The target is a bacterial Activator of Hsp90 ATPase homologue 1/2-like C-terminal domain-containing protein.

Target sequence: MSETHAIVVEKGLPYAPETIWRMLTDSALIAKWLMPNDFVASVGHRFTFKTRPMGDWDGVVHCEVLECEPPRLLRYSWKGGADSNPDYGSKLDSEVTFTLAPVEGGTQLRMIHDGFRFPGNAIAFEMMGPGWARIMDRIASLAAEA

Starting binder sequence: QKDHYDLKDPKDFKEFIKAARKYLKDAYDKAEKKSKDGNSEELQKLRGLWLGDMNSGAKYFQELLKKQ

Backbone model:
Amino acid sequence: MSETHAIVVEKGLPYAPETIWRMLTDSALIAKWLMPNDFVASVGHRFTFKTRPMGDWDGVVHCEVLECEPPRLLRYSWKGGADSNPDYGSKLDSEVTFTLAPVEGGTQLRMIHDGFRFPGNAIAFEMMGPGWARIMDRIASLAAEA
Amino acid sequence: QKDHYDLKDPKDFKEFIKAARKYLKDAYDKAEKKSKDGNSEELQKLRGLWLGDMNSGAKYFQELLKKQ
């Protein structure tokens, strides 16, 4: 049995699930709260997030849509990092899941980034937690402008 | 500010994470205040740095910390 760790960030938003779902699945909107991408909401679609290269990493996260149940559940793989990582541990091979649950007055948005294996992914885990929290705040701000 | 963190040493690991989190929070806060609508190339880069695979980028990120 392989031990993995997960980042969980939750936020209650005063919008219908369909409004938040659009924020999570429209490539142009995703670019406004995260990164340039070619996301399409279709199971099996392979896409990338692209950022500035860092060290040996080319700045590309390779993803595949694993589950898509509008407006409730989106899951995609998240495979990042460089193959040449001799000093720190293995490349990140993980999954991101968004769930939207209707609640009184709005929606509970939950993000789970799962699959961090220690020690190899410990730095990524420690850094991405605050990163995802900030991203969830940004999603909320953009939804307010809609 | 340290020139190098040995990330296999638990004390250095903890100190590196603390320094890196502070750097990114401060940089993001500053970039956000300068943006008029939360949209900027700098914010996209900072999100990429925050959600990038820091295992692969840790050496590069140590160089960024030296520039503070």
């Amino acid at each position: 049995m392989s031990e993995t760790h997960a980042i969980v960030v939750e936020k209650g938003l005063p919008y219908a699930p369909e409004t938040i779902w659009r924020m999570l699945t429209d490539s142009a909107l995703i670019a406004k709260w995260l990164m340039p991408n070619d996301f399409v909401a279709s199971v099996g679609h392979r896409f990338t997030f692209k950022t500035r290269p860092m060290g040996d990493w080319d700045g590309v996260v390779h993803c595949e849509v694993l589950e898509c149940e509008p407006p409730r559940l989106l899951r995609y793989s998240w495979k990042g990092g460089a193959d040449s990582n001799p000093d720190y541990g293995s490349k990140l091979d993980s999954e991101v899941t968004f769930t939207l649950a209707p609640v009184e007055g709005g929606t509970q948005l939950r993000m789970i980034h799962d699959g961090f294996r220690f020690p190899g992914n410990a730095i990524a885990f420690e850094m991405m937690g605050p990163g995802w929290a900030r991203i969830m705040d940004r999603i909320a701000s953009l939804a307010a402008e809609a | 500010q340290k020139d190098h963190y040995d990330l296999k040493d638990p004390k250095d690991f903890k100190e590196f994470i603390k320094a890196a989190r502070k750097y990114l929070k401060d940089a993001y806060d500053k970039a956000e205040k300068k943006s008029k609508d939360g949209n900027s190339e700098e914010l996209q880069k900072l999100r990429g740095l925050w959600l990038g695979d820091m295992n692969s980028g840790a050496k590069y990120f140590q160089e960024l910390l030296k520039k503070q």

All structures and binding outcomes described here are computational predictions, and none comes from an experiment.

The first variant puts glutamate in place of the binder's Asp37 and is predicted to bind about as well as the starting design. Either residue hydrogen bonds to the target's Arg138 through its backbone, which probably explains why side-chain length matters little in this loop. Asp37 stays.

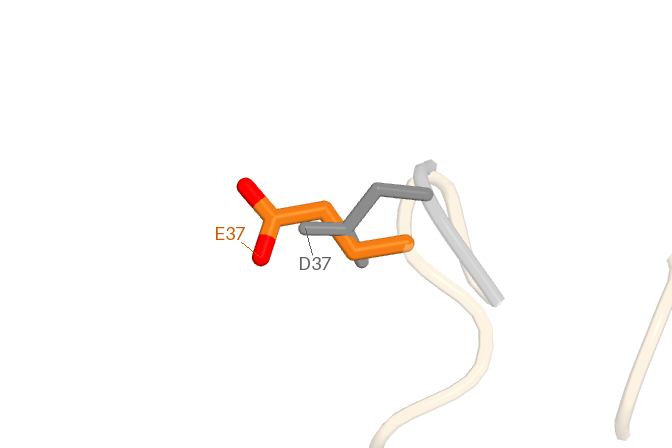
Glutamate in place of Asp37, with no target residue near enough to draw; close-ups show the old side chain in gray, the new in orange and target residues in blue. The close-ups each come from a single predicted structure, whose polar contacts are dashed; the text follows the consensus of the predictions, so the two can differ.

Asparagine in place of the binder's Gln44, in helix 2, also leaves predicted binding about level. The shorter amide still rests against the target's Pro36 but gives up a hydrogen bond to the backbone of Ala31, while its own backbone bonds to the target's Thr51. The exchange seems roughly even, and Gln44 is retained.

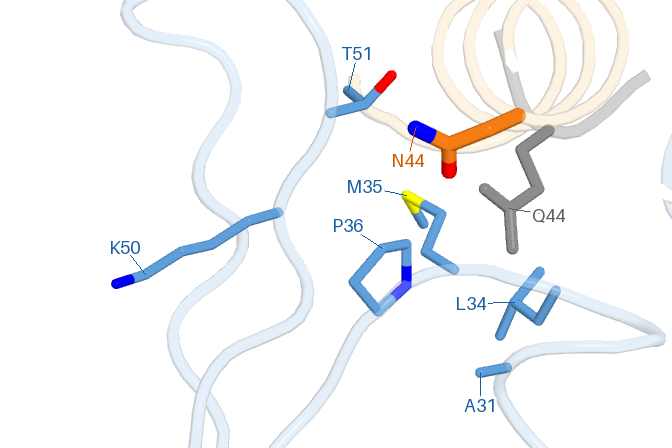
Asparagine in place of Gln44, near the target's Ala31, Pro36 and Thr51.

With isoleucine in place of the binder's Leu51, predicted binding is essentially unchanged. Leucine sits in a hydrophobic pocket formed by the target's Trp78, Met128, Gly131, Trp132 and Ile135. Isoleucine fills much the same space, trading Ile135 for Leu34, so the pocket appears to accept either branching pattern. The starting design remains the best so far.

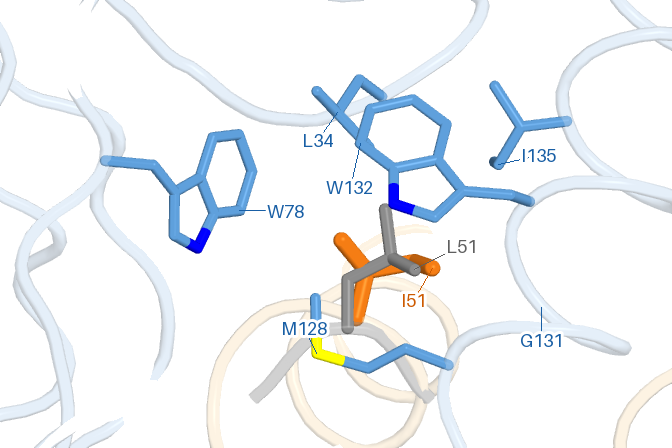
Isoleucine in place of Leu51, among the target's Leu34, Trp78, Met128, Gly131, Trp132 and Ile135.

A variant with phenylalanine in place of the binder's Lys45 is predicted to bind better. Lysine holds a positive charge close to the target's Arg52, which is also positive. Phenylalanine keeps the packing against that arginine and reaches the target's Met54 as well. Relief of repulsion and added nonpolar contact are both plausible contributors. This becomes the best design so far, and Phe45 is carried forward.

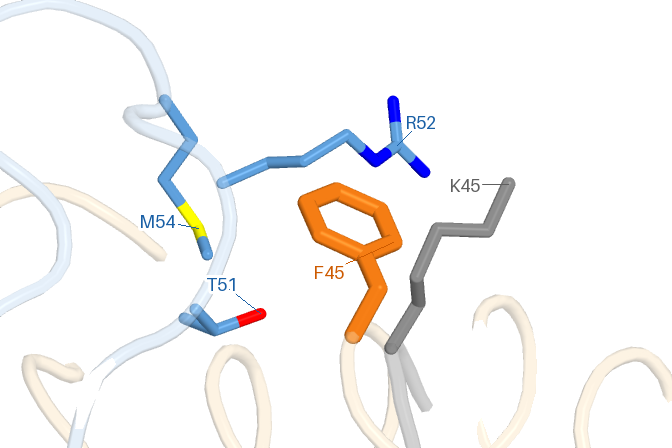
Phenylalanine in place of Lys45, beside the target's Thr51, Arg52 and Met54.

Arginine in place of the binder's Trp50 is predicted to bind worse than the Phe45 design. Tryptophan lies across the target's Pro130, Gly131 and Arg134 and hydrogen bonds to the backbone of Met127. Arginine keeps only the contacts with Pro130 and Gly131. In this design, the broad ring seems to provide support that a flexible, charged chain does not replace, and Trp50 stays.

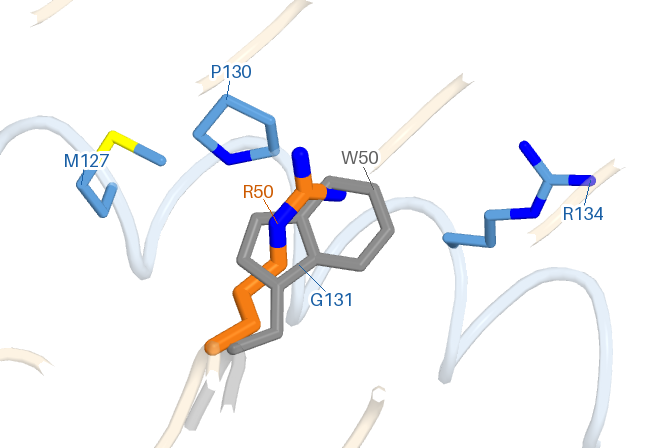
Arginine in place of Trp50, with the target's Met127, Pro130, Gly131 and Arg134.

Pairing arginine in place of the binder's Trp50 with serine in place of Asp53 gives a variant that is also predicted to bind worse. Arg50 now touches only the target's Gly131, and Ser53, in the loop after helix 2, keeps the target's Trp57 but loses Gly81. The binder's Met54 also slips away from the target's Ala124 and Met128. Since the arginine alone is already unfavorable in this design, the serine's share is unclear. Neither is kept.

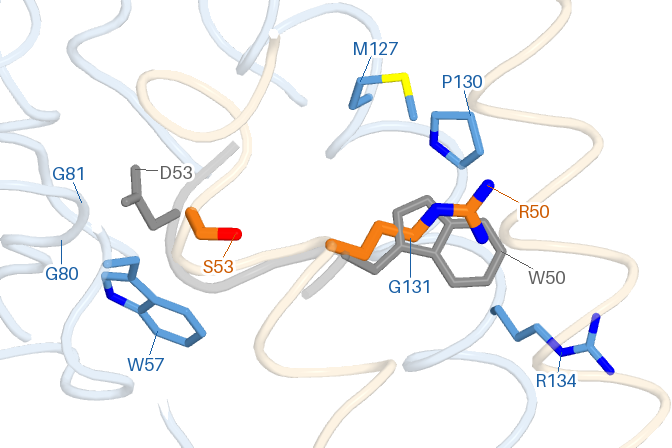
Arginine in place of Trp50 and serine in place of Asp53, near the target's Trp57, Gly81, Met127, Gly131 and Arg134.

Lysine in place of the binder's Arg21, in helix 1, makes little difference to predicted binding. It preserves the hydrogen bond to the backbone of the target's Glu126 and the packing on Met127, but loses the salt bridge to Glu126 and the contact with Pro130. That salt bridge therefore looks dispensable here, although Arg21 remains in the design.

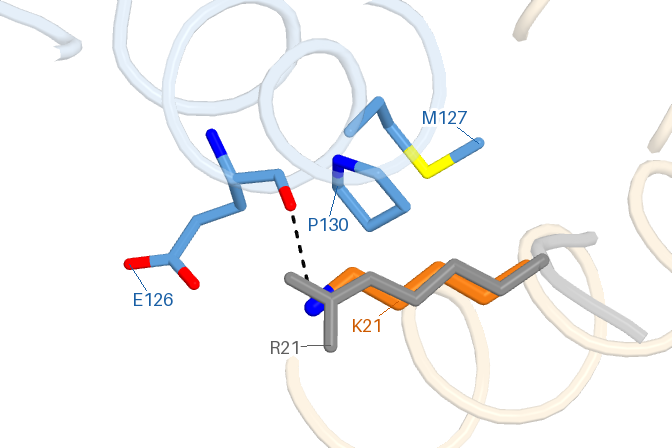
Lysine in place of Arg21, facing the target's Glu126, Met127 and Pro130.

The next variant has asparagine in place of the binder's Leu7 and arginine in place of Tyr28, and it is predicted to bind far worse. Leucine packs against the target's Tyr88, which the polar asparagine hardly reaches. Arg28 still lies against the target's Arg134, as the tyrosine does, but brings a like charge next to it. Lost packing and added repulsion could each be responsible, and the pair cannot separate them. Both mutations are dropped.

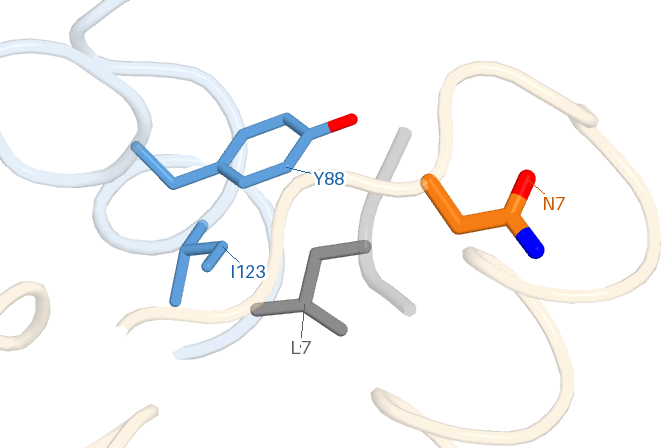
Asparagine in place of Leu7, near the target's Tyr88 and Ile123.

With phenylalanine in place of the binder's Leu24 and proline in place of its Met54, the design is predicted to bind better. Leu24 only grazes the target's Met127, whereas the larger ring packs against it. Pro54 keeps the methionine's contacts with the target's Ala124, Met127 and Met128, and may steady the start of helix 3, a location that often suits proline. Nearby, the binder's Leu49 gains contact with the target's Trp57, and its Asp53 bonds to the backbone of the target's Ala82. Neither mutation can be credited alone, and both join Phe45 in the best design so far.

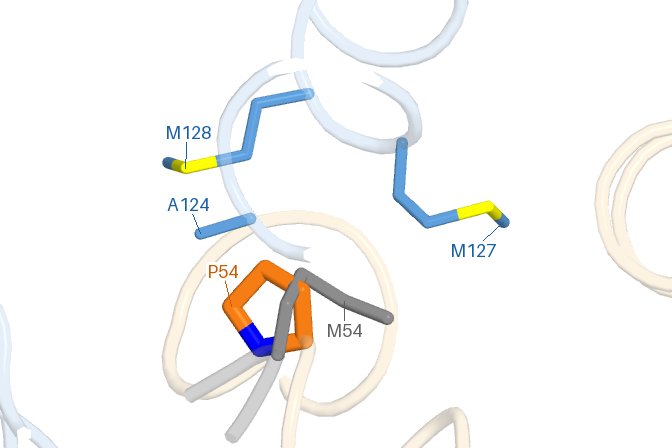
Proline in place of Met54, against the target's Ala124, Met127 and Met128.

On this new background, arginine in place of the binder's Trp50 is predicted to bind about the same as the best design so far. The result is surprising, because arginine gives up the tryptophan's contacts with the target's Met127 and Pro130 and puts a like charge near Arg134. New hydrogen bonds, from the binder's Asn39 to the target's Arg138 and from its Asn55 to the backbone of the target's Tyr88, may compensate. The cost of this mutation evidently depends on the surrounding design. Trp50 is kept.

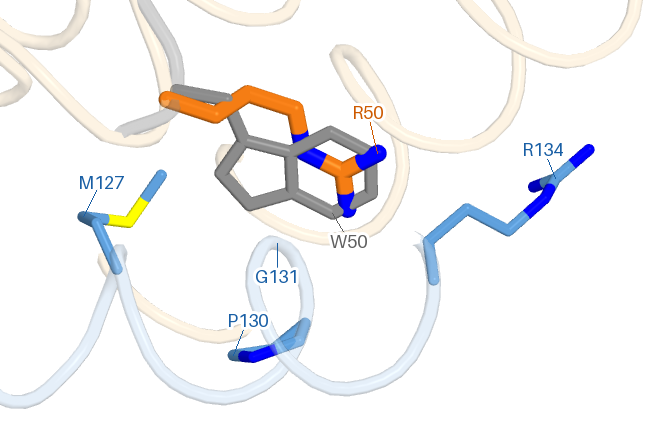
Arginine in place of Trp50, alongside the target's Met127, Pro130, Gly131 and Arg134.

Predicted binding also holds steady with aspartate in place of the binder's Asn55, in helix 3. The similarly shaped side chain still packs against the target's Tyr88 and Gly89, though its hydrogen bond to the backbone of Ser90 is gone. Fit may matter more here than that bond. The design keeps Asn55.

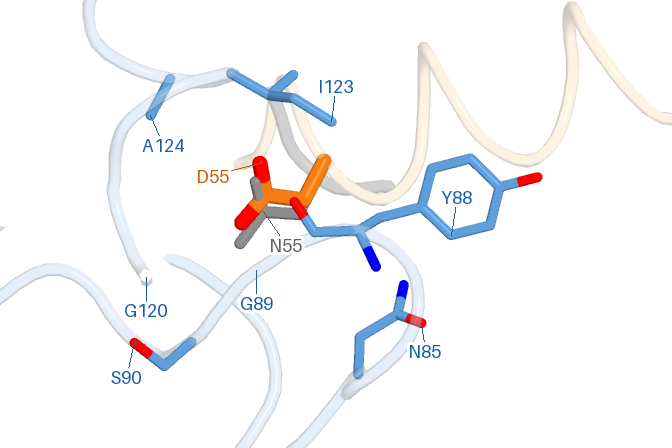
Aspartate in place of Asn55, by the target's Tyr88, Gly89 and Ser90.

Serine in place of the binder's Asp53, together with valine in place of Tyr60, is predicted to bind worse. Serine retains the target's Trp57 but loses Gly81 and the hydrogen bond to the backbone of Ala82. Valine still touches the target's Met54, with a much smaller side chain. Both variants containing Ser53 fare worse, but each carries another mutation, so the serine cannot be singled out. This pair is set aside.

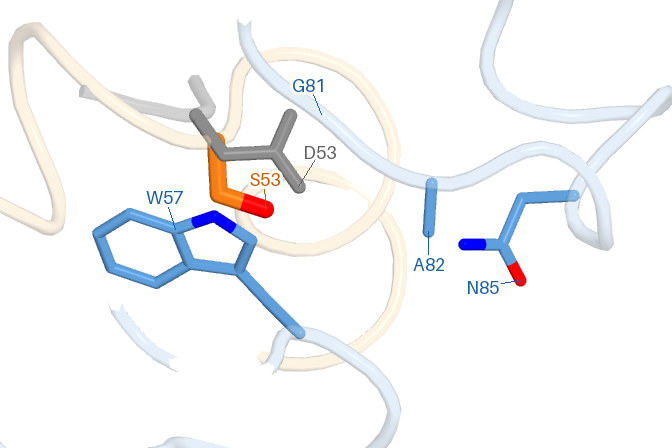
Serine in place of Asp53, near the target's Trp57, Gly81 and Ala82.

Phenylalanine in place of the binder's Ala20, in helix 1, yields a variant predicted to bind better. Alanine already touches the target's Met127, but offers only a methyl group. An aromatic ring, a turn away from the binder's Phe24, probably covers the methionine more fully, and sulfur packs well against such rings. The binder's Gln62 also regains contact with the target's Tyr88. Phe20 is added to the best design so far.

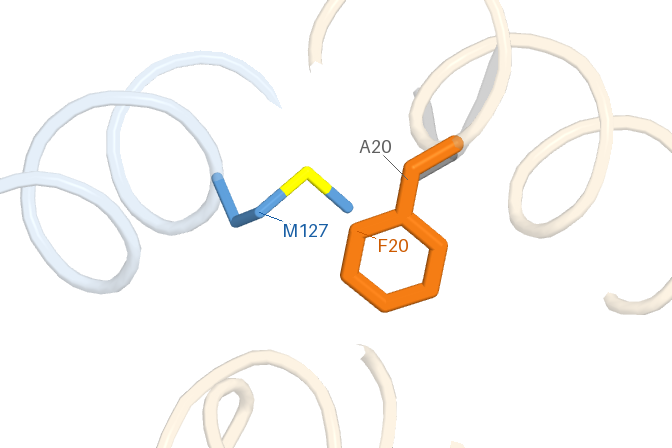
Phenylalanine in place of Ala20, against the target's Met127.

When methionine goes in place of the binder's Ala58, in helix 3, the design is predicted to bind worse. Alanine fits against both Tyr88 and Ile123 of the target, while methionine keeps only Ile123. The binder's Lys59 and Gln62 lose their hold on Tyr88 too, suggesting that the longer side chain crowds the tyrosine away from this helix. Ala58 stays.

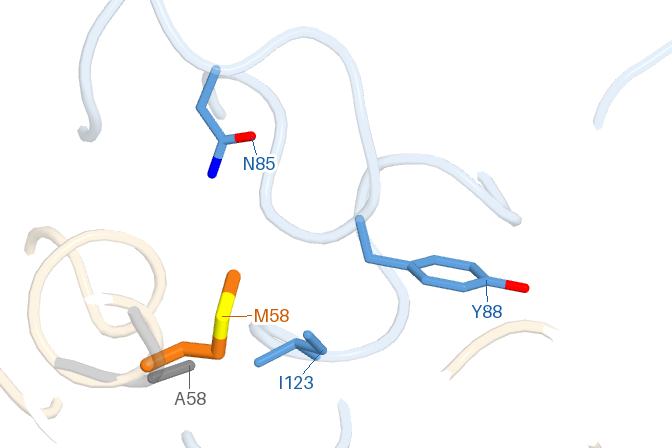
Methionine in place of Ala58, near the target's Asn85, Tyr88 and Ile123.

A variant carrying glutamine in place of the binder's Glu41 and tryptophan in place of Arg47 is predicted to bind far worse. Glu41 only brushes the target's Arg52, and glutamine makes no lasting contact. Arg47, despite sitting near the target's positive Arg138, hydrogen bonds to the backbone of Lys32 and packs against Trp33, Leu34 and Ile135. Of these, tryptophan keeps only Ile135, lying instead toward Gly131 and Arg134.

The binder's Glu32 also loses its salt bridge to the target's Arg134, and its Asp37 and Asn39 lose their bonds to the target's Arg138. These changes point toward position 47 as the likelier cause, though it is not tested alone. Neither mutation is adopted.

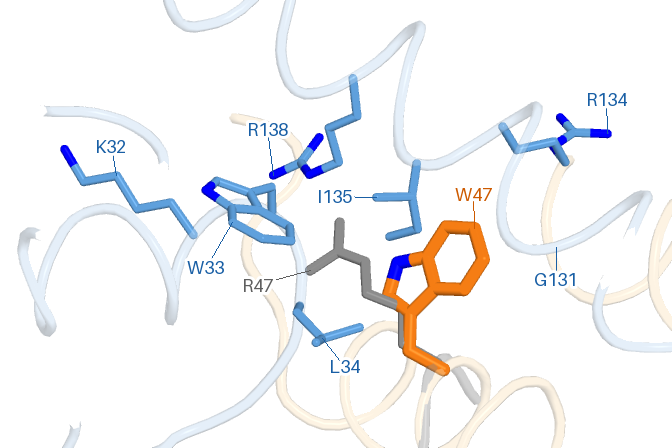
Tryptophan in place of Arg47, among the target's Lys32, Trp33, Leu34, Arg134, Ile135 and Arg138.

Lysine in place of the binder's Ile17, in helix 1, is predicted to bind far worse. Isoleucine packs against the target's Ile123 and Glu126. Lysine forms a salt bridge with Glu126 and touches Met127, but abandons Ile123. Around it, the binder's Phe13 loses the target's Ala122, and its Arg21 and Phe24 lose the target's Met127. The charge seems to unsettle a largely hydrophobic patch at a cost the salt bridge cannot repay. Ile17 is retained.

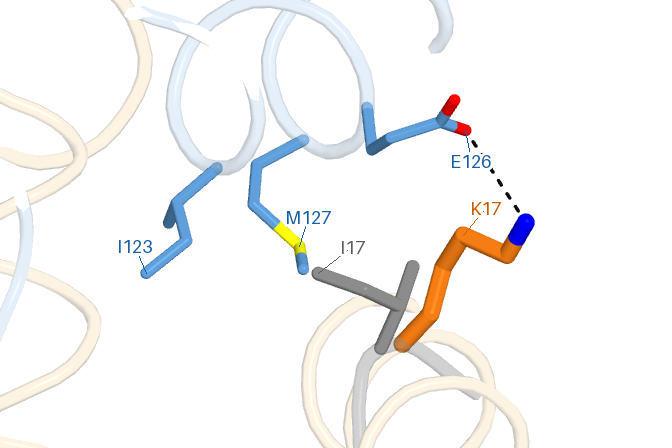
Lysine in place of Ile17, with the target's Ile123, Glu126 and Met127.

The best design overall has phenylalanine in place of Ala20, Leu24 and Lys45, and proline in place of the binder's Met54. It is predicted to bind far better than the starting design, and its interface is modelled with confidence.

Final binder sequence: QKDHYDLKDPKDFKEFIKAFRKYFKDAYDKAEKKSKDGNSEELQFLRGLWLGDPNSGAKYFQELLKKQ

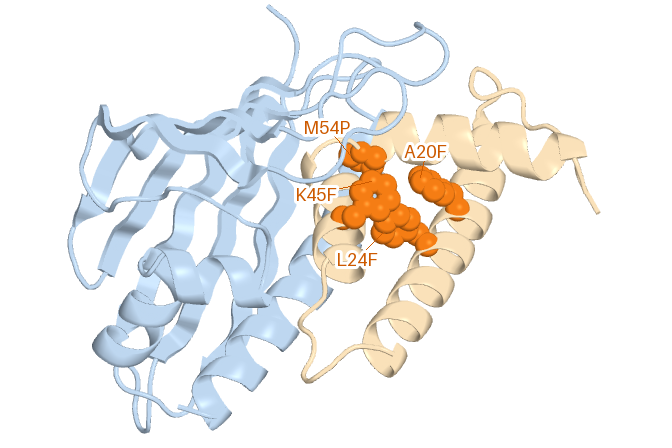
The final complex, with the target in pale blue, the binder in pale orange and the side chains that differ from the start as orange spheres.

The predictions favor a binder that covers the target's helical surface around Ile123 and Met127 with nonpolar side chains: Phe13, Ile17, Phe20 and Phe24, joined by Pro54. They favor leucine or isoleucine at binder position 51, in the pocket by the target's Trp132, and phenylalanine over lysine at position 45, against the target's Arg52 and Met54. Tryptophan is the safer choice at position 50, although one background tolerates arginine. Beside the target's Tyr88, they favor a small residue at position 58 and, less certainly, a hydrophobic one at position 7.

Among the polar contacts, the best design keeps Arg47 bonded to the backbone of the target's Lys32, Asp29 and Glu32 paired with the target's Arg134, and the loop from 37 to 39 bonded to the target's Arg138. Conservative changes at binder positions 21, 37, 44 and 55 are predicted to be neutral. The predictions argue against lysine at 17 and a long side chain at 58. On evidence from paired mutations only, they also caution against asparagine at 7, arginine at 28, tryptophan at 47 and smaller side chains at 53 and 60.